# Nanobody contacts with a nucleoside triphosphate hydrolase

The target is a nucleoside triphosphate hydrolase from Sphingomonadaceae.

Target sequence: MTGEALAPLIAIVGSDGSGKSTVGEALLAWLNESRRTELHHLGKQTGNIGRAIARWPIVGQRLDKTIVRKSGGARDPKGPGAFTALVIYLFSMRRVRRFKRMLADRRRGITILADRFPQTAVPGPMDGLGLAKARSSGFQGMLARRERRHYEWMEAYRPTLVIRLNVDLATALARKPDHRPSSLKTKIEDVPRLTFDGAPIVDLDSTRPLEEVIADAKAAILRVLNP

Starting nanobody, numbered sequentially along the chain: QVQLVESGGGLVQTGDSLRLSCAASGRTYIVFLMGWFRQAPGKERELVAAINLINDKTYYADFAKGRFTISRDNAKNMLYLRMSSLKPEDTAVYYCAASQRAFGKYTAEQFDYWGQGTQVTVSS

Folding the sequences together gives this model.
């Protein structure tokens, strides 16, 4: 992997309410002034799968309720059951497919701006292993080992730079009042713990005016791309 | 990898000034934070000062404020610490450190690269 000639990858990470979309839009437009740049969403799309299944007539309605109920089981102290483990695994395989499409663009010389990036340091909602609490034996154990292998594979394509947007709960809620405070708090607390296998990370304070955050992000990108 | 080499340490008298230098080499473009740490005999390594290489914002430990100045020369990949009004309690080994991550805590655990250290001794 380190010997492969791949176009640069800039990942933007941060909780909801950190300004990730605004910063990402500005950076995408700015990068495209000098190099072909494509945005790739590498986050887990659990709700998207549920909505896609729900478009099926009667079966979709029953499966959507089951997926929501079973997805909650991933945080069960005893671990997910076999069906829930399979659903979580399939979500992770959808992320792997998106990652492969992103890599194809990199191989064509296209600079990538990634919305989120997979990682193994922190399990759970910040793009970590979904099956971290699965039992080690049986079907669930086999799925958990395969998921980890896939995540380690993806993480080995370390970003050229990670732009990490840090925000407090009050600011995040002011920006995203429809979000649950407890969910936002958990994500905000997890963001500083993300390591991306030692990739370069620039930490930015996104409670500041976003114009200043964008300027700092550009400076960090230029420093890495023009060594 | 990034290599850091300190220089400028030595023996000085109380009240003197001293300028420490740190030469950085290797893949320096992946470093976003640099700083100085010190370790006195029998004490834990502590931050003296740090500089964010993205925005040049500086951070100083309380004991360093008003007496020490951190600066850099980006073209030469040099980091400096000018220490003035030196006191015997400033006697320590001073380490240059660099981090691939820029963050607000500025603790030793968050620095990836370290120099060998340079001794500063302040006599009364």
């Amino acid at each position: 992997m380190t010997g492969e000639a791949l176009a640069p990858l800039i990942a933007i990470v941060g909780s909801d309410g950190s300004g990730k979309s605004t910063v990402g839009e500005a950076l995408l437009a700015w990068l495209n002034e000098s190099r072909r740049t494509e945005l790739h969403h590498l986050g887990k799309q659990t709700g998207n799968i549920g909505r896609a299944i729900a478009r099926w007539p009667i079966v979709g309605q029953r499966l959507d309720k089951t997926i929501v109920r079973k997805s909650g089981g991933a945080r069960d102290p005893k671990g997910p059951g076999a069906f829930t483990a399979l659903v979580i695994y399939l979500f992770s395989m959808r992320r792997v497919r998106r990652f492969k499409r992103m890599l194809a663009d990199r191989r064509r010389g296209i600079t990538i701006l990634a919305d989120r990036f997979p990682q193994t340091a922190v399990p759970g909602p910040m793009d970590g292993l979904g099956l971290a609490k699965a039992r080690s034996s049986g079907f669930q154990g086999m799925l958990a080992r395969r998921e980890r292998r896939h995540y380690e594979w993806m993480e080995a394509y370390r970003p050229t730079l990670v732009i990490r947007l840090n925000v407090d709960l009050a600011t995040a809620l002011a920006r995203k009042p429809d979000h649950r405070p407890s969910s936002l708090k958990t994500k905000i607390e997890d963001v500083p713990r993300l390591t991306f296998d030692g990739a370069p990370i620039v930490d930015l304070d996104s409670t500041r005016p976003l114009e200043e955050v964008i300027a700092d992000a550009k400076a960090a990108i230029l420093r890495v791309l023009n060594p | 990898q990034v290599q850091l080499v300190e220089s400028g340490g030595g023996l000085v008298q109380t009240g003197d000034s001293l300028r420490l230098s740190c030469a950085a080499s290797g893949r320096t473009y992946i470093v976003f934070l640099m700083g100085w740490f010190r370790q006195a005999p029998g004490k834990e390594r502590e931050l003296v000062a740090a500089i964010n290489l993205i925005n040049d914002k500086t951070y100083y430990a309380d004991f360093a404020k008003g007496r020490f100045t951190i600066s850099r020369d980006n073209a030469k990949n040099m980091l400096y610490l000018r220490m003035s009004s030196l006191k015997p309690e400033d006697t320590a080994v001073y380490y240059c450190a660099a981090s691939q991550r820029a963050f607000g805590k500025y603790t030793a655990e968050q620095f990836d690269y370290w120099g060998q250290g340079t001794q500063v001794t302040v006599s009364s």

All structures and binding outcomes here are computed predictions rather than measurements.

## The three binding loops

Q: True or false: Y to V at position 29, F to V at position 32 and L to F at position 53 together strengthen binding.

A: False; predicted binding gets weaker. In the starting design, our first template, CDR1's Y29 rests on target P227 and F32 on target L161, R223 and V224, while CDR2's L53 leans on R223. The variant has no reliable pose, but valines may be too short to replace those rings.

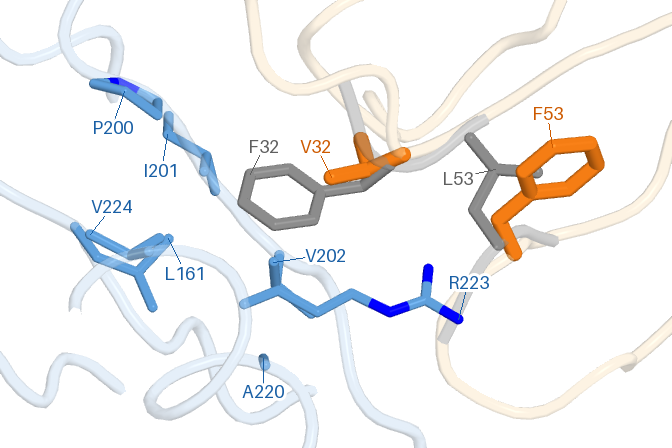
F to V at position 32 and L to F at position 53 near target L161, R223 and V224, with old side chains gray, new ones orange and target residues blue. Only one of the repeated predictions is pictured each time, with dashes for its possible hydrogen bonds; the text follows the consensus of the predictions, so the two can differ.

Q: Would you keep or drop a design with F to S at position 103 and G to P at position 104?

A: Drop it; modelled binding suffers. In CDR3, F103 lies against target D203, while G104 makes no lasting contact. The variant's placement is uncertain. Proline restricts the backbone where glycine leaves it free, so it might distort the loop.

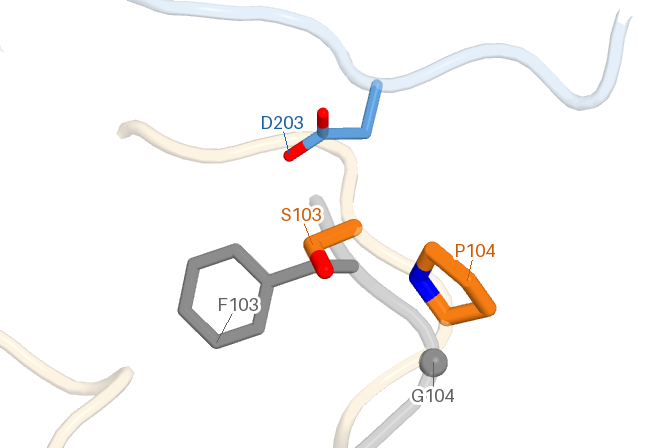
F to S at position 103 and G to P at position 104, overlaid on the template's pose beside target D203.

Q: Is it harmful or helpful to combine F to K at position 32, R to W at position 101 and A to R at position 102?

A: Harmful, the prediction suggests. Binder R101 sits near the like charge of target R164, so replacing it could ease repulsion. But K32 puts a positive charge where F32 met target R223, and R102 adds bulk where alanine just brushed target V202 and D203. No dependable pose shows which matters.

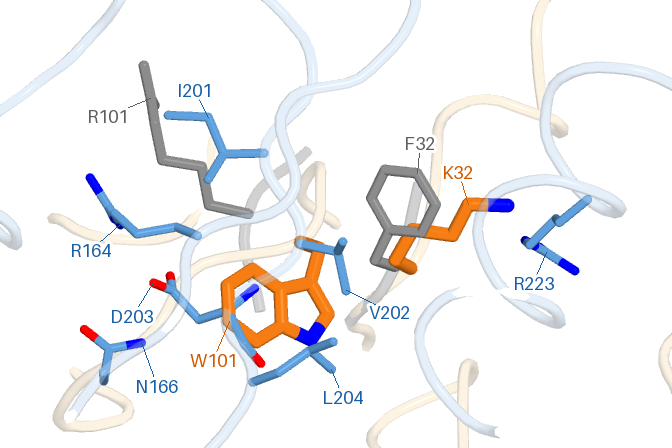
F to K at position 32 and R to W at position 101, overlaid on the template's pose near target R164, D203 and R223.

Q: Is binding worse or better with Y to P at position 29, I to Y at position 54 and N to I at position 55?

A: Worse, as computed. The template's Y29 meets target P227, its I54 lies against the target helix at D216 and A220, and its N55 grazes D216. The new contacts are unresolved, though proline could bend CDR1 and tyrosine could crowd the helix.

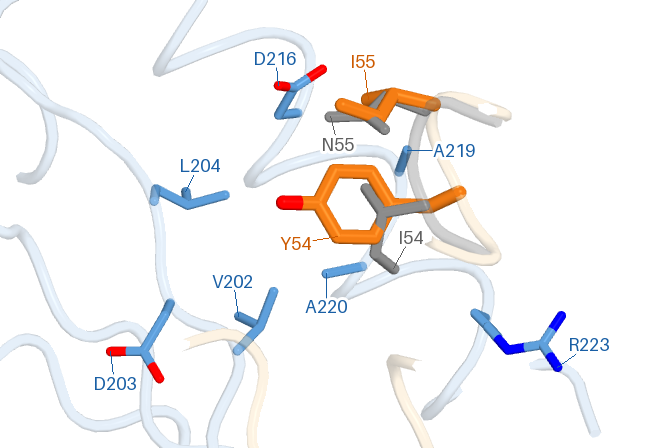
I to Y at position 54 and N to I at position 55, overlaid on the template's pose near target D216 and A220.

Q: True or false: Y to N at position 29, F to L at position 32 and Q to K at position 100 together strengthen binding.

A: True, predicted binding improves, and this design becomes the template. N29 keeps the contact with target P227 and adds a hydrogen bond to the backbone of target V224. L32 settles on target V202 in place of phenylalanine's partners. Where Q100 only skimmed the surface, K100 hydrogen-bonds to the backbone of target G198, lies against P200 and pairs backbone to backbone with I201. Binder I54 also gains target A219. The new hydrogen bonds plausibly anchor both loops, though no single mutation can take the credit.

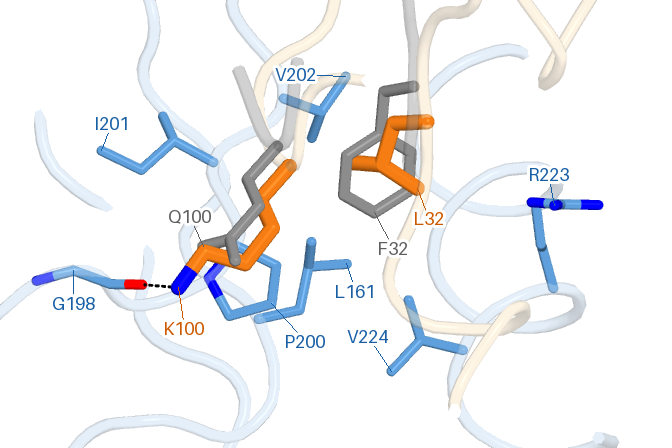
F to L at position 32 and Q to K at position 100, with target G198, P200, I201 and V202.

## Side chains along the target's helix and strand

Q: Would you keep or drop L to F at position 53 with I to V at position 54?

A: Drop it; binding is expected to suffer. L53 touches target R223, and I54 fits against target V202, A219 and A220. The variant cannot be placed reliably. Both replacements are still hydrophobic, which suggests that size and shape matter here.

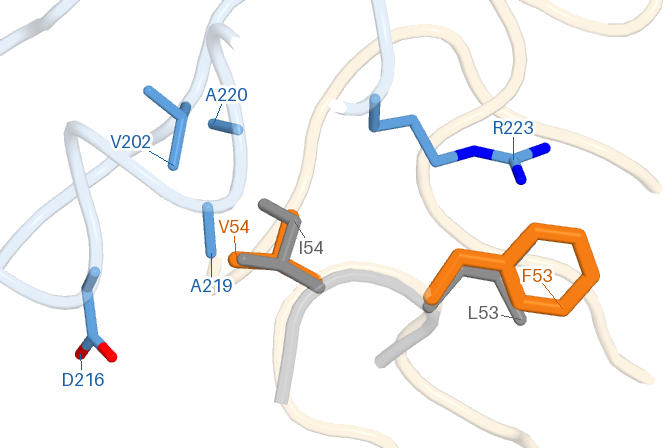
L to F at position 53 and I to V at position 54, beside target A219, A220 and R223.

Q: Is I to R at position 30 with F to N at position 103 harmful or helpful?

A: Very harmful, by prediction. I30 rests on target P200, and F103 on target D203 and L204. Swapping hydrophobic side chains for charged or polar ones may undo that packing, but there is no trustworthy pose to check.

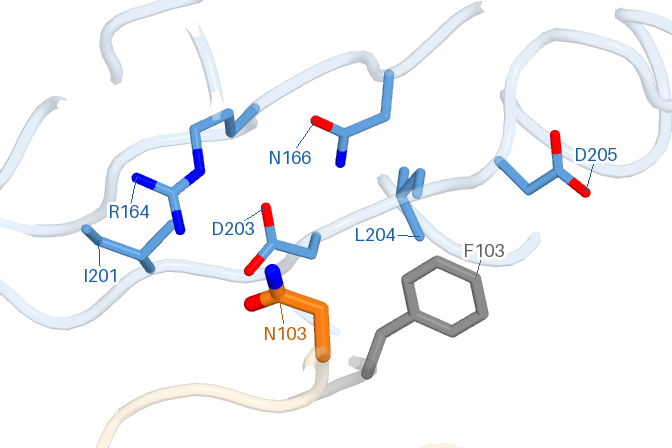
F to N at position 103, overlaid on the template's pose near target D203 and L204.

Q: Is binding worse or better with F to S at position 103 and K to S at position 105?

A: Better, as modelled, and both mutations join the template. S103 still touches target D203 but gives up L204, and position 105 has no stable contact before or after. The contacts do not explain the gain. Since S103 also appeared in the weaker design with P104, proline may have been the problem there, although the templates differ.

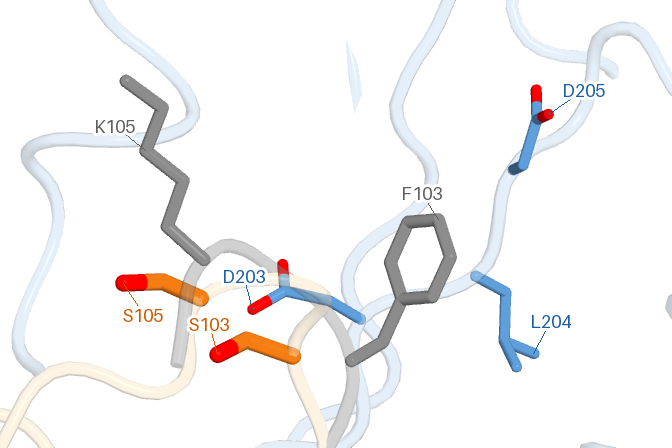
F to S at position 103 and K to S at position 105, with target D203, L204 and D205.

Q: True or false: N to S at position 29, L to V at position 32 and A to S at position 102 together strengthen binding.

A: False; computed binding gets much weaker. The template's A102 sits on target V202 and forms backbone hydrogen bonds with I201 and D203, a snug setting that may not suit a hydroxyl. Shorter side chains at 29 and 32 might fall short of target V224 and V202. With the variant's pose unsettled, these remain guesses.

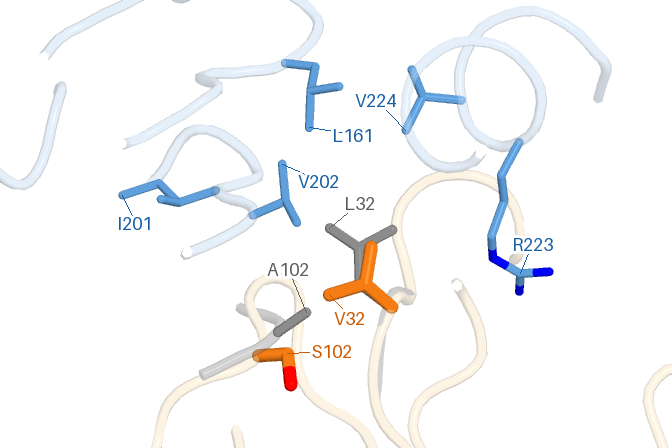
A to S at position 102 and L to V at position 32, overlaid on the template's pose near target I201 and V202.

Q: Would you keep or drop I to L at position 54, N to Y at position 55 and S to H at position 103?

A: Drop them; predicted binding suffers badly. I54 nestles against target V202, A219 and A220, N55 grazes target D216, and S103 meets target D203. No convincing pose emerges. Leucine's different branching or the added rings could spoil the fit.

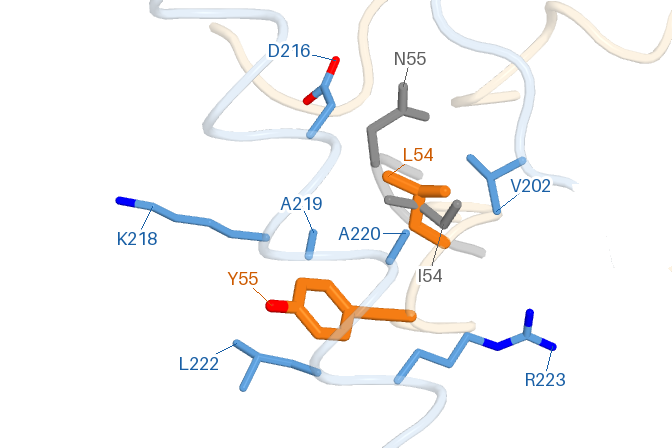
I to L at position 54 and N to Y at position 55, beside target D216, A219 and A220.

## The rim of the interface

Q: Is N to Y at position 29 with K to Q at position 100 harmful or helpful?

A: Strongly harmful, in the model. Restoring these starting residues replaces N29, which bonds to the backbone of target V224, and K100, which engages target G198, P200 and I201. The new contacts are uncertain, but the result suggests that at least one of the pair matters and that L32 cannot stand in for them.

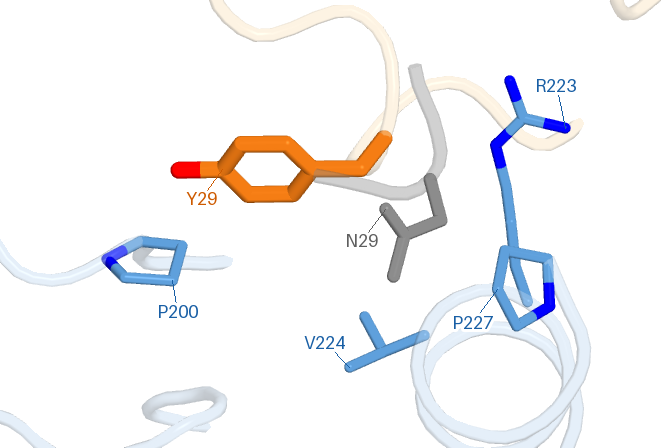
N to Y at position 29, near target V224 and P227.

Q: Is binding worse or better with L to G at position 33 and K to R at position 57?

A: Much better, by prediction, and this becomes the template. Neither position 33 in CDR1 nor 57 in CDR2 holds a steady contact, before or after. Elsewhere, L32 shifts from target V202 to R223, and S103 lets go of target D203. These changes do not account for so large a gain; glycine might let CDR1 settle differently.

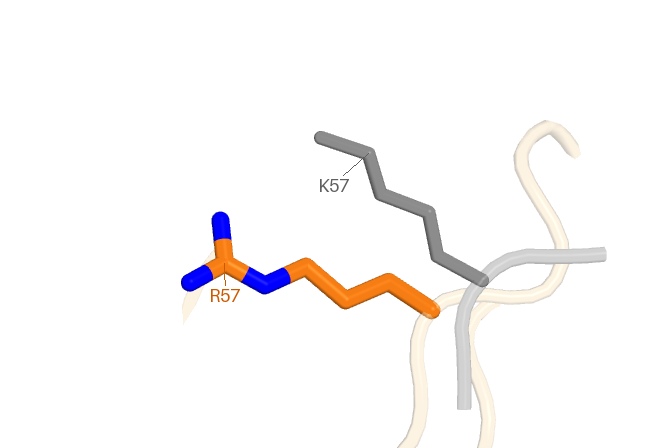
K to R at position 57, with no target residue close enough to draw.

## Around target A220 and R223

Q: True or false: N to S at position 29 with I to L at position 54 strengthens binding.

A: False; modelled binding gets far weaker. N29 bonds to the backbone of target V224, and I54 now lies on target D216, A219 and A220. The variant has no clear placement. Each mutation has already appeared in another much weaker design, so asparagine's reach and isoleucine's shape may both matter, though neither is tested alone.

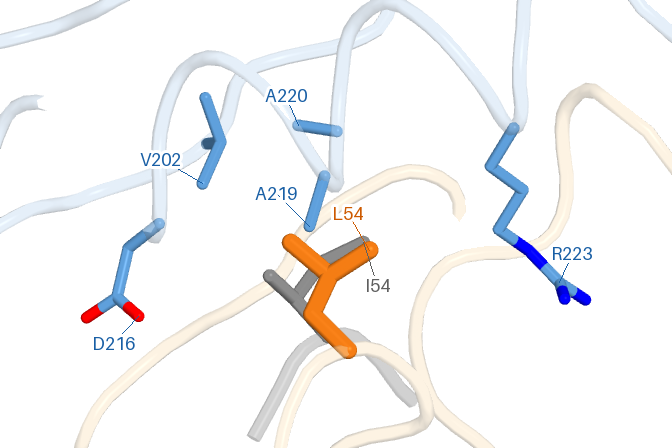
I to L at position 54, beside target D216, A219 and A220.

Q: Would you keep or drop L to F at position 32 with K to R at position 100?

A: Drop it; expected binding falls sharply. F32 touches more than L32 does, spreading beyond target R223 to L161, V202, A220 and V224. R100 keeps the hydrogen bond to target G198 but loses P200 and the backbone pairing with I201. Binder A102 also loses its hold on target I201 and V202. The broader packing seemingly cannot make up for loosening CDR3 from the strand.

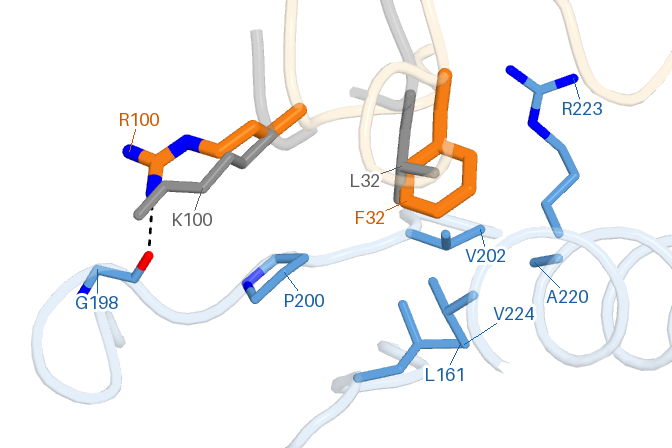
L to F at position 32 and K to R at position 100, with target G198, P200, V202 and R223.

Q: Is it harmful or helpful to combine V to I at position 31, L to N at position 32 and L to Y at position 53?

A: Very harmful, as computed. These positions all meet target R223, V31 through a backbone hydrogen bond and the leucines through packing. Arginine's long hydrocarbon stem suits leucine, so added polarity or bulk may disrupt the arrangement. The variant's own contacts remain unknown.

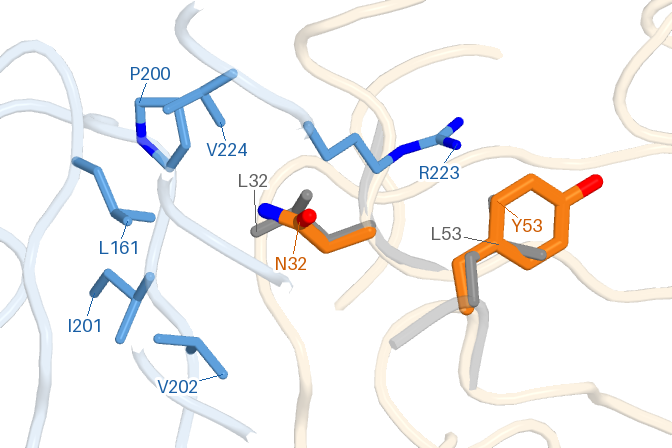
L to N at position 32 and L to Y at position 53, overlaid on the template's pose near target R223 and V224.

Q: Is binding worse or better with L to F at position 32, I to R at position 54 and R to L at position 101?

A: Far worse, the model predicts. Although R101 sits near target R164, it also forms a salt bridge with target D203, which leucine cannot make. R54 brings a long, charged side chain toward target A219 and A220, and F32 adds bulk by target R223. Without a credible pose, any of these could be responsible.

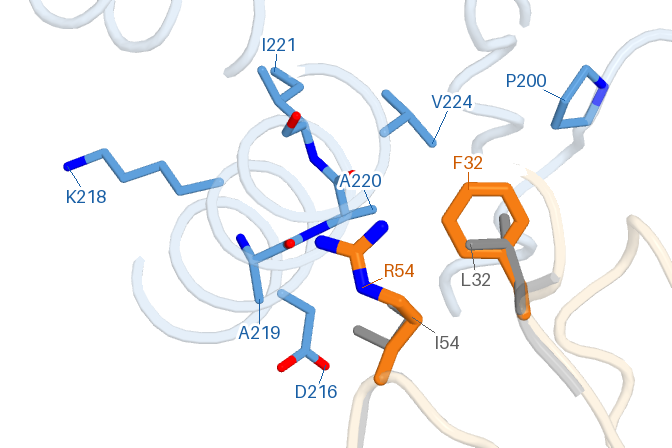
I to R at position 54 and L to F at position 32, overlaid on the template's pose near target D216, A220 and V224.

## The whole interface

The best design carries N29, L32, G33, R57, K100, S103 and S105. It is predicted to bind far better than the starting nanobody, and its interface is modelled with confidence.

Final sequence: QVQLVESGGGLVQTGDSLRLSCAASGRTNIVLGMGWFRQAPGKERELVAAINLINDRTYYADFAKGRFTISRDNAKNMLYLRMSSLKPEDTAVYYCAASKRASGSYTAEQFDYWGQGTQVTVSS

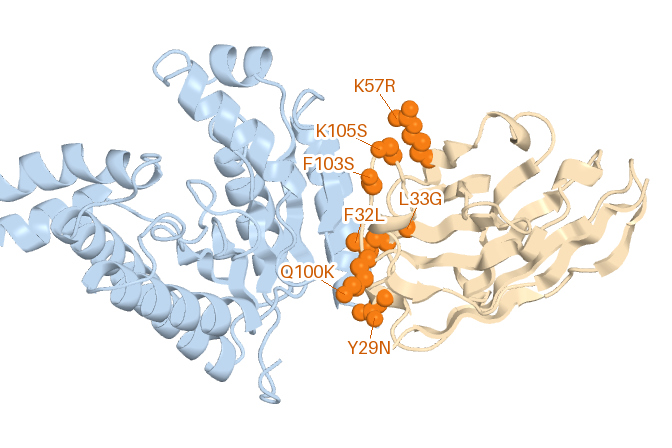
The final complex, with the target pale blue, the binder pale orange and side chains that differ from the start as orange spheres.

The predictions favor a binder that grips the target's backbone. In CDR3, that means lysine at 100 and a small alanine at 102 pairing with the target strand at I201 and D203, with arginine at 101 bridging to D203. In CDR1, it means asparagine at 29 reaching target V224.

They also favor aliphatic side chains for packing: I30 on target P200, L32 and L53 on target R223, and I54 on the helix around target A220. Binder T28, V31 and N74 supply hydrogen bonds to R223. Away from direct contact, G33 with R57 and S103 with S105 are favored as pairs.

The predictions argue against rings at 53 and 54, any tested replacement for I54, proline at 104, and extra packing that comes at the cost of strand pairing. Because every mutation is tested alongside others, each of these preferences remains an inference.